# Fitting a minibinder to UPF0235 protein BWY60_00934

A phenylalanine sits on a strand of the target, UPF0235 protein BWY60_00934 from unclassified Actinomycetota, at a site that also includes helices and a long loop. The binder has 70 residues and three helices. All structures here are modelled, and each verdict on binding is a prediction drawn from them, not a measurement.

Target: MEVEKIKLSIRPGAAENSVEGFFGDRIKIRIKARPEKGKANKELIAFISEKTGIPKKDIEIISGKTSNLKEIRVIKNSSASICSMLIACCNVVPDGLVPDKSLKR

Starting binder: DDEIYIAILAFRIIQAYRAGEFGEESRRLVRYLIRYYKKMYKEADNPRGKRNIKKLIRFLEEIERYFENQ

This is the structural model for those sequences.
């Protein structure tokens, strides 16, 4: 069991959740929830869980709960980089060269 | 030594490649990143995480092939 801490820069009120790249050593993430207390944070945790496969209970906002500049703590079972998994979801890194919609999982 | 800085390097290489703004000196860095992420792929135990790492490896390998076709 290992812990990874990740600094984030959050932009709430977006049309869709997305990983946008880096702002310094922070991963830029757009979140589709409004910035109202708890809503953006809840959506952020759900988004990270969806993209990384880490259970929501193992993702905690440890700094910046009321700020766009946040830090999370992720409890993981391997040394694999969660920040690399998130950056792989950025639209700069395309989904394969052949997005074949006829073969879905 | 910090996972974030390796991720930044990978991201910047991919950005430069997509923009057509990269040079031959990047070849060694691309090979390093491929080896780094292949090791990470073997160690990951989460199918969703493995898929994301594999996606990153695949794109870096595309970049490597570009250099081989020069």
């Amino acid at each position: 069991m290992e812990v990874e801490k990740i600094k984030l820069s959050i932009r709430p009120g977006a049309a869709e959740n997305s990983v946008e790249g880096f702002f310094g050593d922070r991963i830029k993430i757009r979140i589709k929830a409004r910035p109202e207390k708890g809503k953006a944070n809840k959506e952020l945790i759900a988004f990270i869980s969806e993209k990384t496969g880490i259970p929501k209970k193992d993702i905690e906002i440890i700094s910046g709960k009321t700020s766009n500049l946040k830090e999370i703590r992720v409890i993981k079972n391997s040394s694999a980089s969660i920040c690399s998994m998130l950056i792989a979801c950025c639209n700069v890194v395309p989904d394969g060269l052949v997005p074949d919609k006829s073969l879905k999982r | 030594d910090d996972e974030i800085y390796i991720a930044i390097l990978a991201f910047r290489i991919i950005q430069a490649y997509r923009a057509g703004e990269f040079g031959e000196e990047s070849r060694r860095l691309v090979r390093y990143l491929i080896r780094y992420y292949k090791k990470m792929y073997k160690e990951a135990d989460n199918p969703r995480g493995k898929r994301n790492i594999k996606k990153l490896i695949r794109f870096l390998e595309e970049i490597e092939r570009y250099f081989e076709n020069q």

Each step mutates the best design so far.

## Step 1

What do Phe59Tyr and Glu62Tyr do in helix 3?

They are predicted to be neutral and are not kept. Tyr59 retains target Pro94 and adds Leu103, while Tyr62 leaves target Leu97 to hydrogen-bond with Asp100's backbone. Contacts lost from helix 1 may offset these gains.

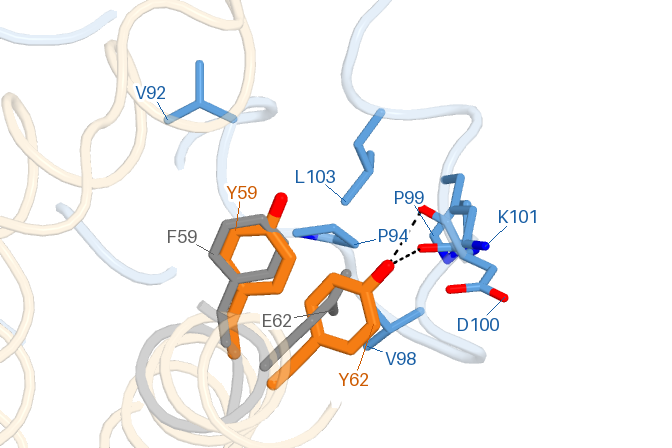
Glu62Tyr and Phe59Tyr near target Pro94, Asp100 and Leu103, with old side chains gray, new ones orange and target residues blue. Here and below, any dashes link polar atoms that lie close in one sampled model; a bond that most other predictions lack is treated as absent in the text.

## Step 2

How does the loop mutation Asp45Gly fare with Lys55Arg in helix 3?

The design is a poorer predicted binder. Glycine gives up target Asn77. Arginine preserves the backbone hydrogen bonds and the salt bridge to target Asp95, but loses packing along Val93 to Asp95. Either loss could matter.

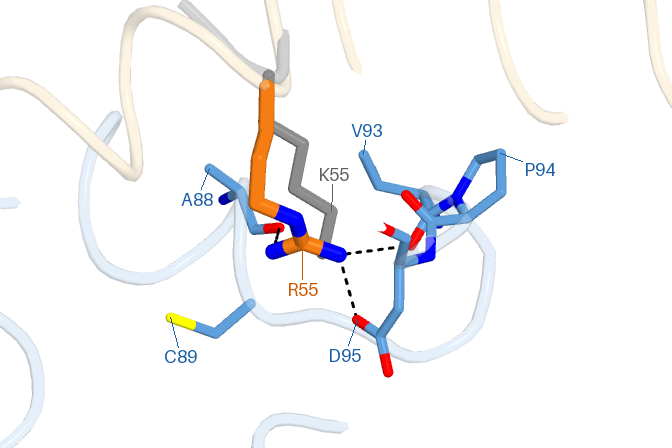
Lys55Arg near target Ala88, Val93 and Asp95.

## Step 3

What follows from Ala7Gln in helix 1 and Arg51Glu in helix 3?

The pair is predicted to be severely damaging. Gln7 presses against target Phe22, Cys83, Ser84 and Ile87, which alanine only grazed, and binder Glu3 loses its salt bridge to target Lys76. Crowding is plausible, though the charge reversal at 51, away from steady target contact, could contribute.

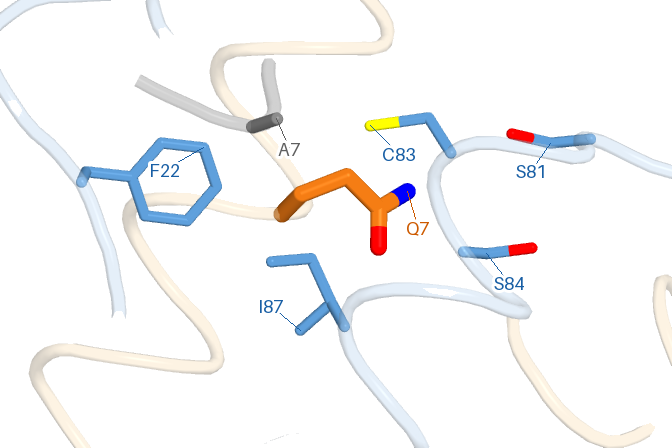
Ala7Gln among target Phe22, Cys83, Ser84 and Ile87.

## Step 4

What about Glu3Gln in helix 1 with Leu56His in helix 3?

This design greatly underperforms in silico. It cannot be placed reliably, so its contacts are unknown. Chemically, it removes the charge that paired with target Lys76 and makes a hydrophobic neighbor of target Val93 polar.

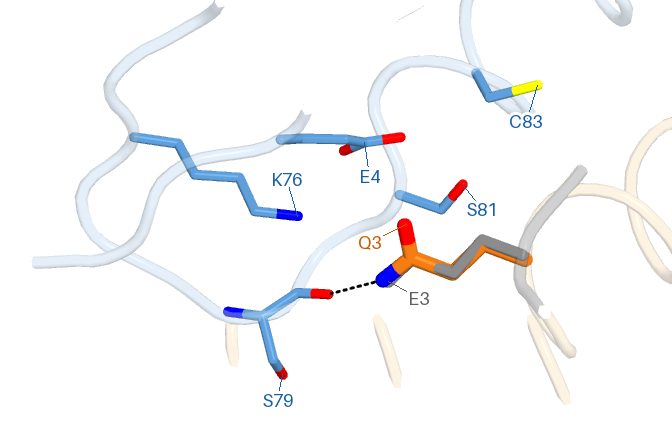
Glu3Gln with target Glu4, Lys76 and Ser81.

## Step 5

How do Ile8Thr in helix 1 and Glu43Lys in helix 2 compare?

By the model, the result is far less likely to bind. Thr8 still meets target Phe22 but offers less nonpolar surface, and Lys43 loses the hydrogen bond to target Ser79. Binder Glu3's salt bridge also disappears.

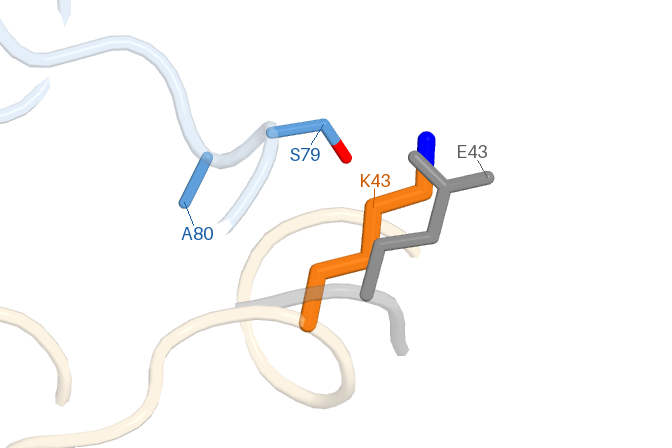
Glu43Lys beside target Ser79 and Ala80.

## Step 6

What happens with Tyr37Trp in helix 2 and Asp45Leu in the following loop?

They make a much poorer predicted binder, with no dependable placement. Tryptophan lacks the hydroxyl of Tyr37, which hydrogen-bonded to target Ser84, and leucine replaces a polar neighbor of target Asn77. Both may suit this polar patch badly.

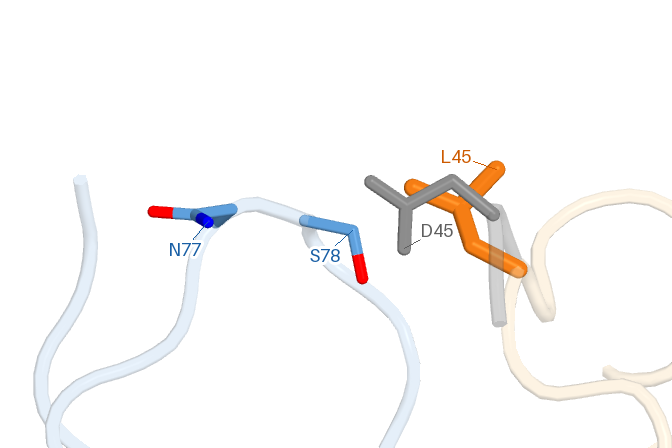
Asp45Leu with target Asn77 and Ser78.

## Step 7

Do Arg18His in helix 1 and Ile53Leu in helix 3 change the prediction?

They are predicted to be tolerated, leaving the starting design in place. Histidine reproduces arginine's hydrogen bond to target Val92's backbone, and leucine, like isoleucine, rests against target Ser84 and Met85. Similar chemistry apparently serves, despite some contacts lost elsewhere.

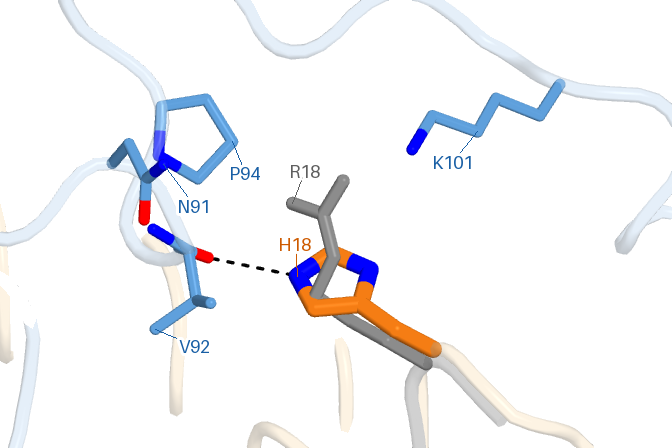
Arg18His near target Asn91 and Val92.

## Step 8

What comes of Ile4Thr in helix 1 and Leu56Met in helix 3?

The pair is predicted to be beneficial and is carried forward. Position 4 moves from target Phe22 and Cys83 to Asp25, a reasonable neighbor for a hydroxyl, while binder Ala7 takes over the vacated contacts. Flexible Met56 trades target Val93 for Ile87 and Ala88. The binder may sit better overall, although its Phe11 loses contacts; neither mutation can be credited alone.

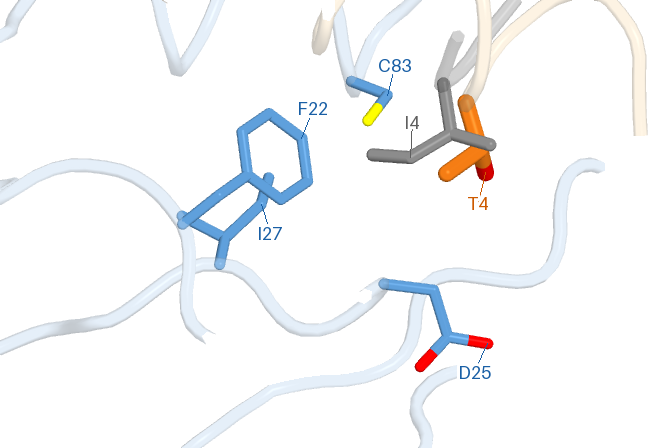
Ile4Thr near target Phe22, Asp25 and Cys83.

## Step 9

What do Asp1Ile at the N-terminus and Phe11Trp in helix 1 bring?

The design performs about equally in silico and is set aside. Ile1 has no lasting target contact. Trp11 keeps target Gly21 and Phe22 and extends to Ile87 and Cys90, but this broader contact yields no evident advantage.

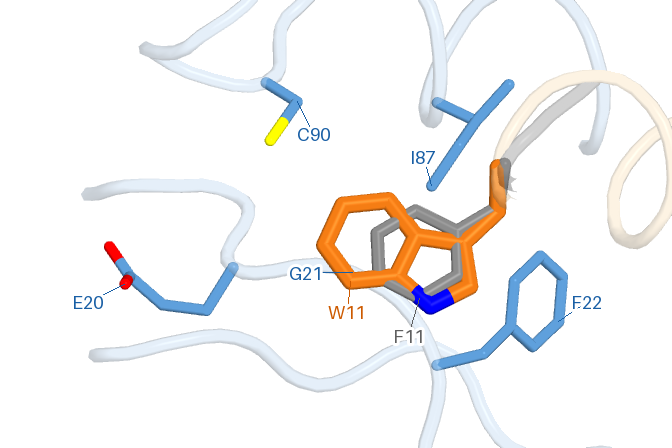
Phe11Trp among target Gly21, Phe22, Ile87 and Cys90.

## Step 10

How do Asn52Ser and Lys55Arg fare together in helix 3?

They give a better predicted binder, now the best design so far. Ser52 keeps the hydrogen bond to target Lys51's backbone but releases Cys89. Where lysine only brushed target Val93, Arg55 lies against Cys89 and Val93 and hydrogen-bonds to the Cys90 and Val93 backbones. Given step 2, arginine's value may depend on its surroundings, perhaps including room left by serine.

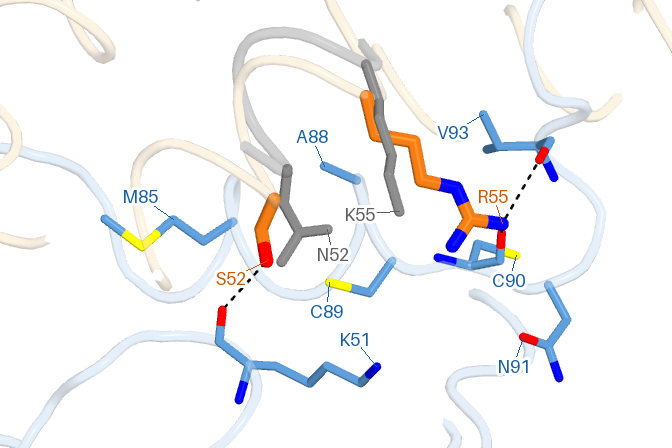
Lys55Arg and Asn52Ser near target Lys51, Cys89, Cys90 and Val93.

## Step 11

What is the effect of Ile8Leu and Ile14Ala in helix 1?

They are predicted to be strongly deleterious. Leu8 still touches target Phe22, but Ala14 reaches only target Val92, abandoning Cys90 and Val93. Reduced hydrophobic coverage of that loop is a likely cause.

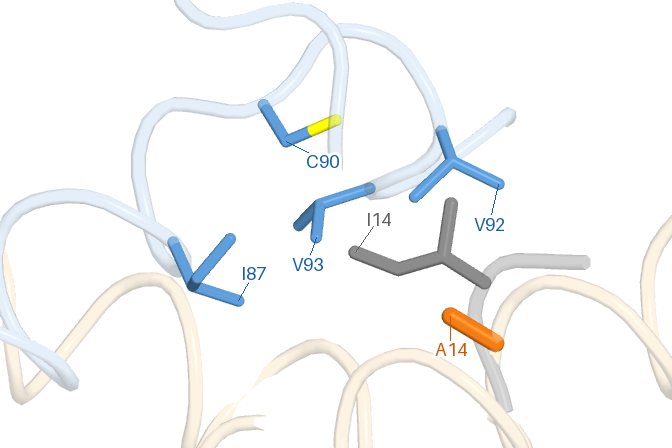
Ile14Ala facing target Cys90, Val92 and Val93.

## Step 12

How about Phe22Pro and Ala44Thr, both in binder loops?

Binding becomes far less likely, by the model. Proline forfeits the contact between the binder's own Phe22 and target Leu103. Thr44 meets target Ala80 more closely than alanine did, and the binder shifts. Lost packing, added bulk or altered loop shape could be responsible.

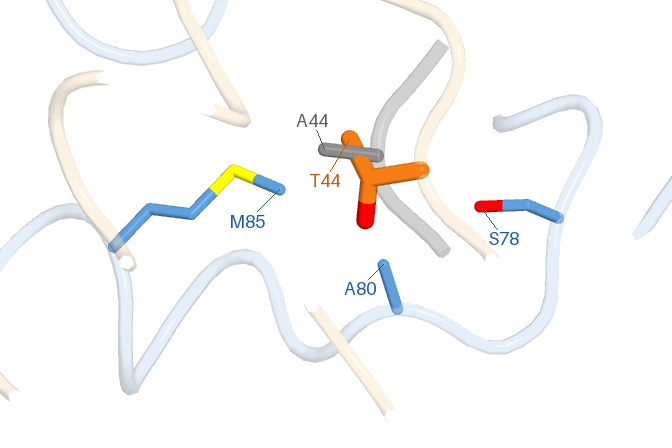
Ala44Thr near target Ser78, Ala80 and Met85.

## Step 13

What if Ile8Leu comes with Pro47Gly in helix 3?

The combination is predicted to be neutral and is not adopted. Leu8 maintains contact with target Phe22, and neither residue at 47 steadily engages the target. This points to Ile14Ala as the main problem in step 11.

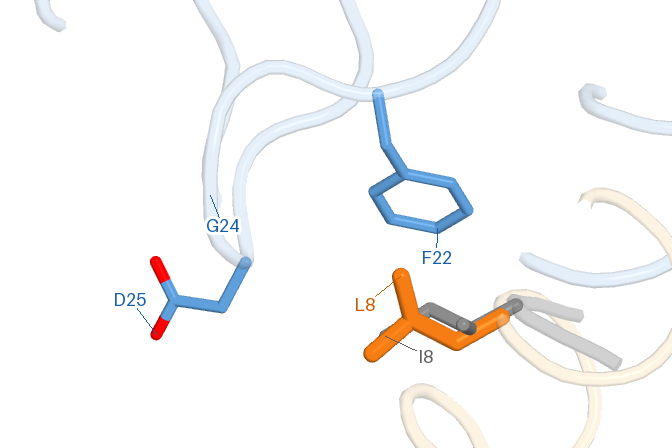
Ile8Leu beside target Phe22, Gly24 and Asp25.

## Step 14

Where do Tyr17Leu in helix 1 and Tyr66Asn in helix 3 lead?

The design underperforms by a wide margin in silico. Tyr17 only skimmed target Val92, whereas Tyr66 leaned on target Leu103; neither replacement holds a contact. Binder Phe22 also loses Leu103, suggesting that these aromatic rings support the target's tail together.

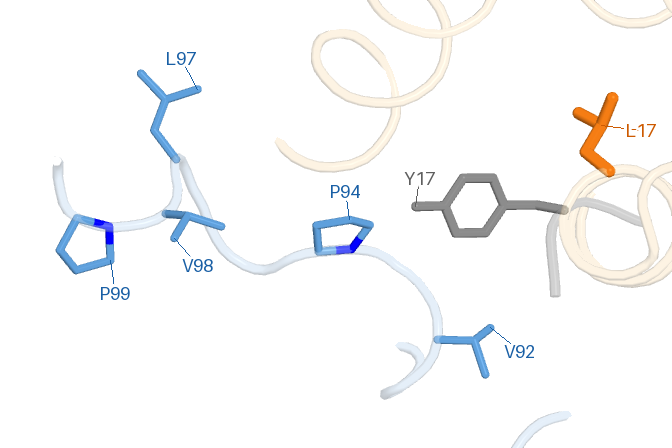
Tyr17Leu near target Val92, Pro94 and Val98.

## Step 15

What results from the loop mutation Phe22His with Met40Gln in helix 2?

It is a far poorer predicted binder. His22 lets go of target Leu103. Gln40 keeps target Ala80 and hydrogen-bonds to Ser81's backbone, but loses Ser84 and Met85. The new bond seemingly cannot repay the lost nonpolar packing.

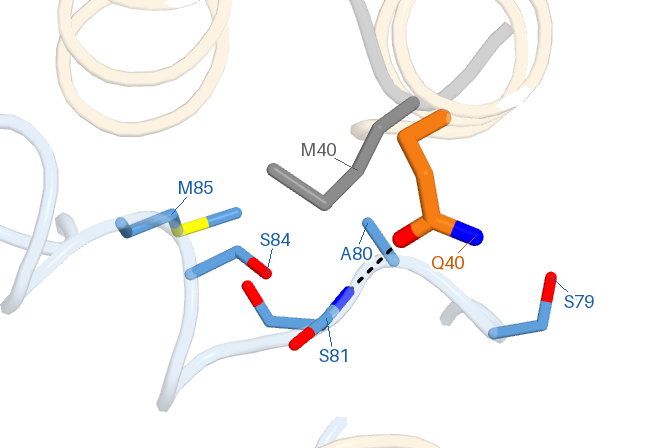
Met40Gln among target Ala80, Ser81, Ser84 and Met85.

## Step 16

How do Ile8Lys and Phe11Ile perform in helix 1?

They are predicted to be deleterious. Lys8 keeps target Phe22, adding a hydrogen bond to Gly24's backbone and a salt bridge with Asp25. However, Ile11 leaves target Gly21 and Phe22 for Ile87 and Cys90, and binder Glu3 loses its salt bridge. These losses may outweigh the gains.

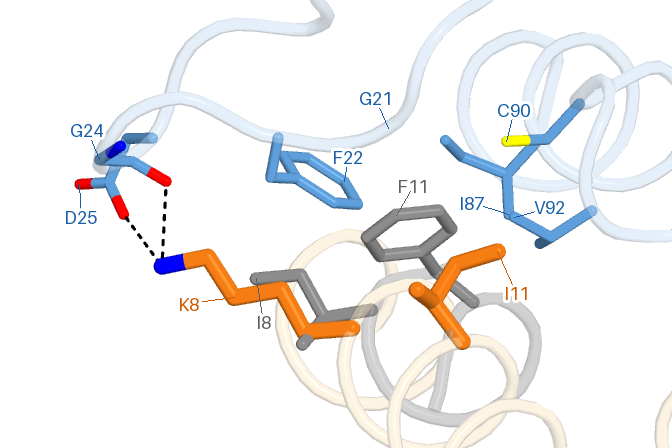
Phe11Ile and Ile8Lys near target Gly21, Phe22, Asp25 and Ile87.

## What the target wants

The best design overall comes from step 10 and carries Ile4Thr, Asn52Ser, Lys55Arg and Leu56Met. It is a far better predicted binder than the start, with a confidently modelled interface.

Final binder: DDETYIAILAFRIIQAYRAGEFGEESRRLVRYLIRYYKKMYKEADNPRGKRSIKRMIRFLEEIERYFENQ

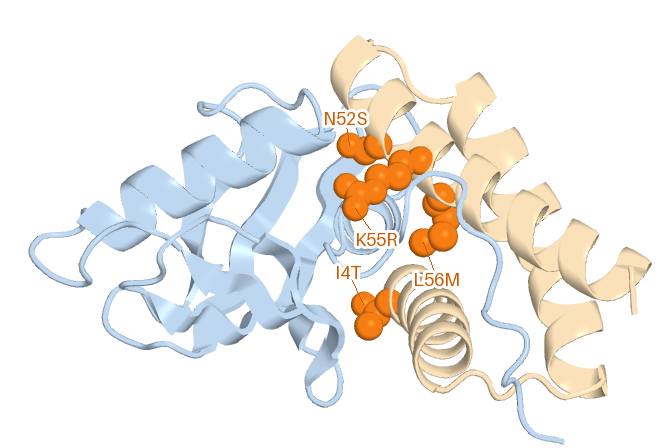
The final complex, with the target pale blue, the binder pale orange and changed side chains as orange spheres.

Because mutations came in pairs, preferences at single positions are inferences. Around target Phe22, the predictions favor a small binder residue at 7, an aliphatic one at 8 and an aromatic one at 11. Nearby, they favor Thr4 beside target Asp25 and Glu3 paired with target Lys76.

Along target Ser79 to Ala88, they favor hydrogen bonding from binder Tyr37 and Glu43, methionines at 40 and 56, and isoleucine or leucine at 53. For the target's long loop, they favor a bulky hydrophobe at binder position 14, a hydrogen-bond donor at 18, Arg55 accompanied by Ser52, and aromatic rings at 22 and 66 against target Leu103.

They disfavor enlarging binder position 7, shrinking 14, reversing the charge at 43, and exchanging the hydrophobic side chains at 8, 22, 40, 56 or 66 for polar ones, even when new hydrogen bonds appear.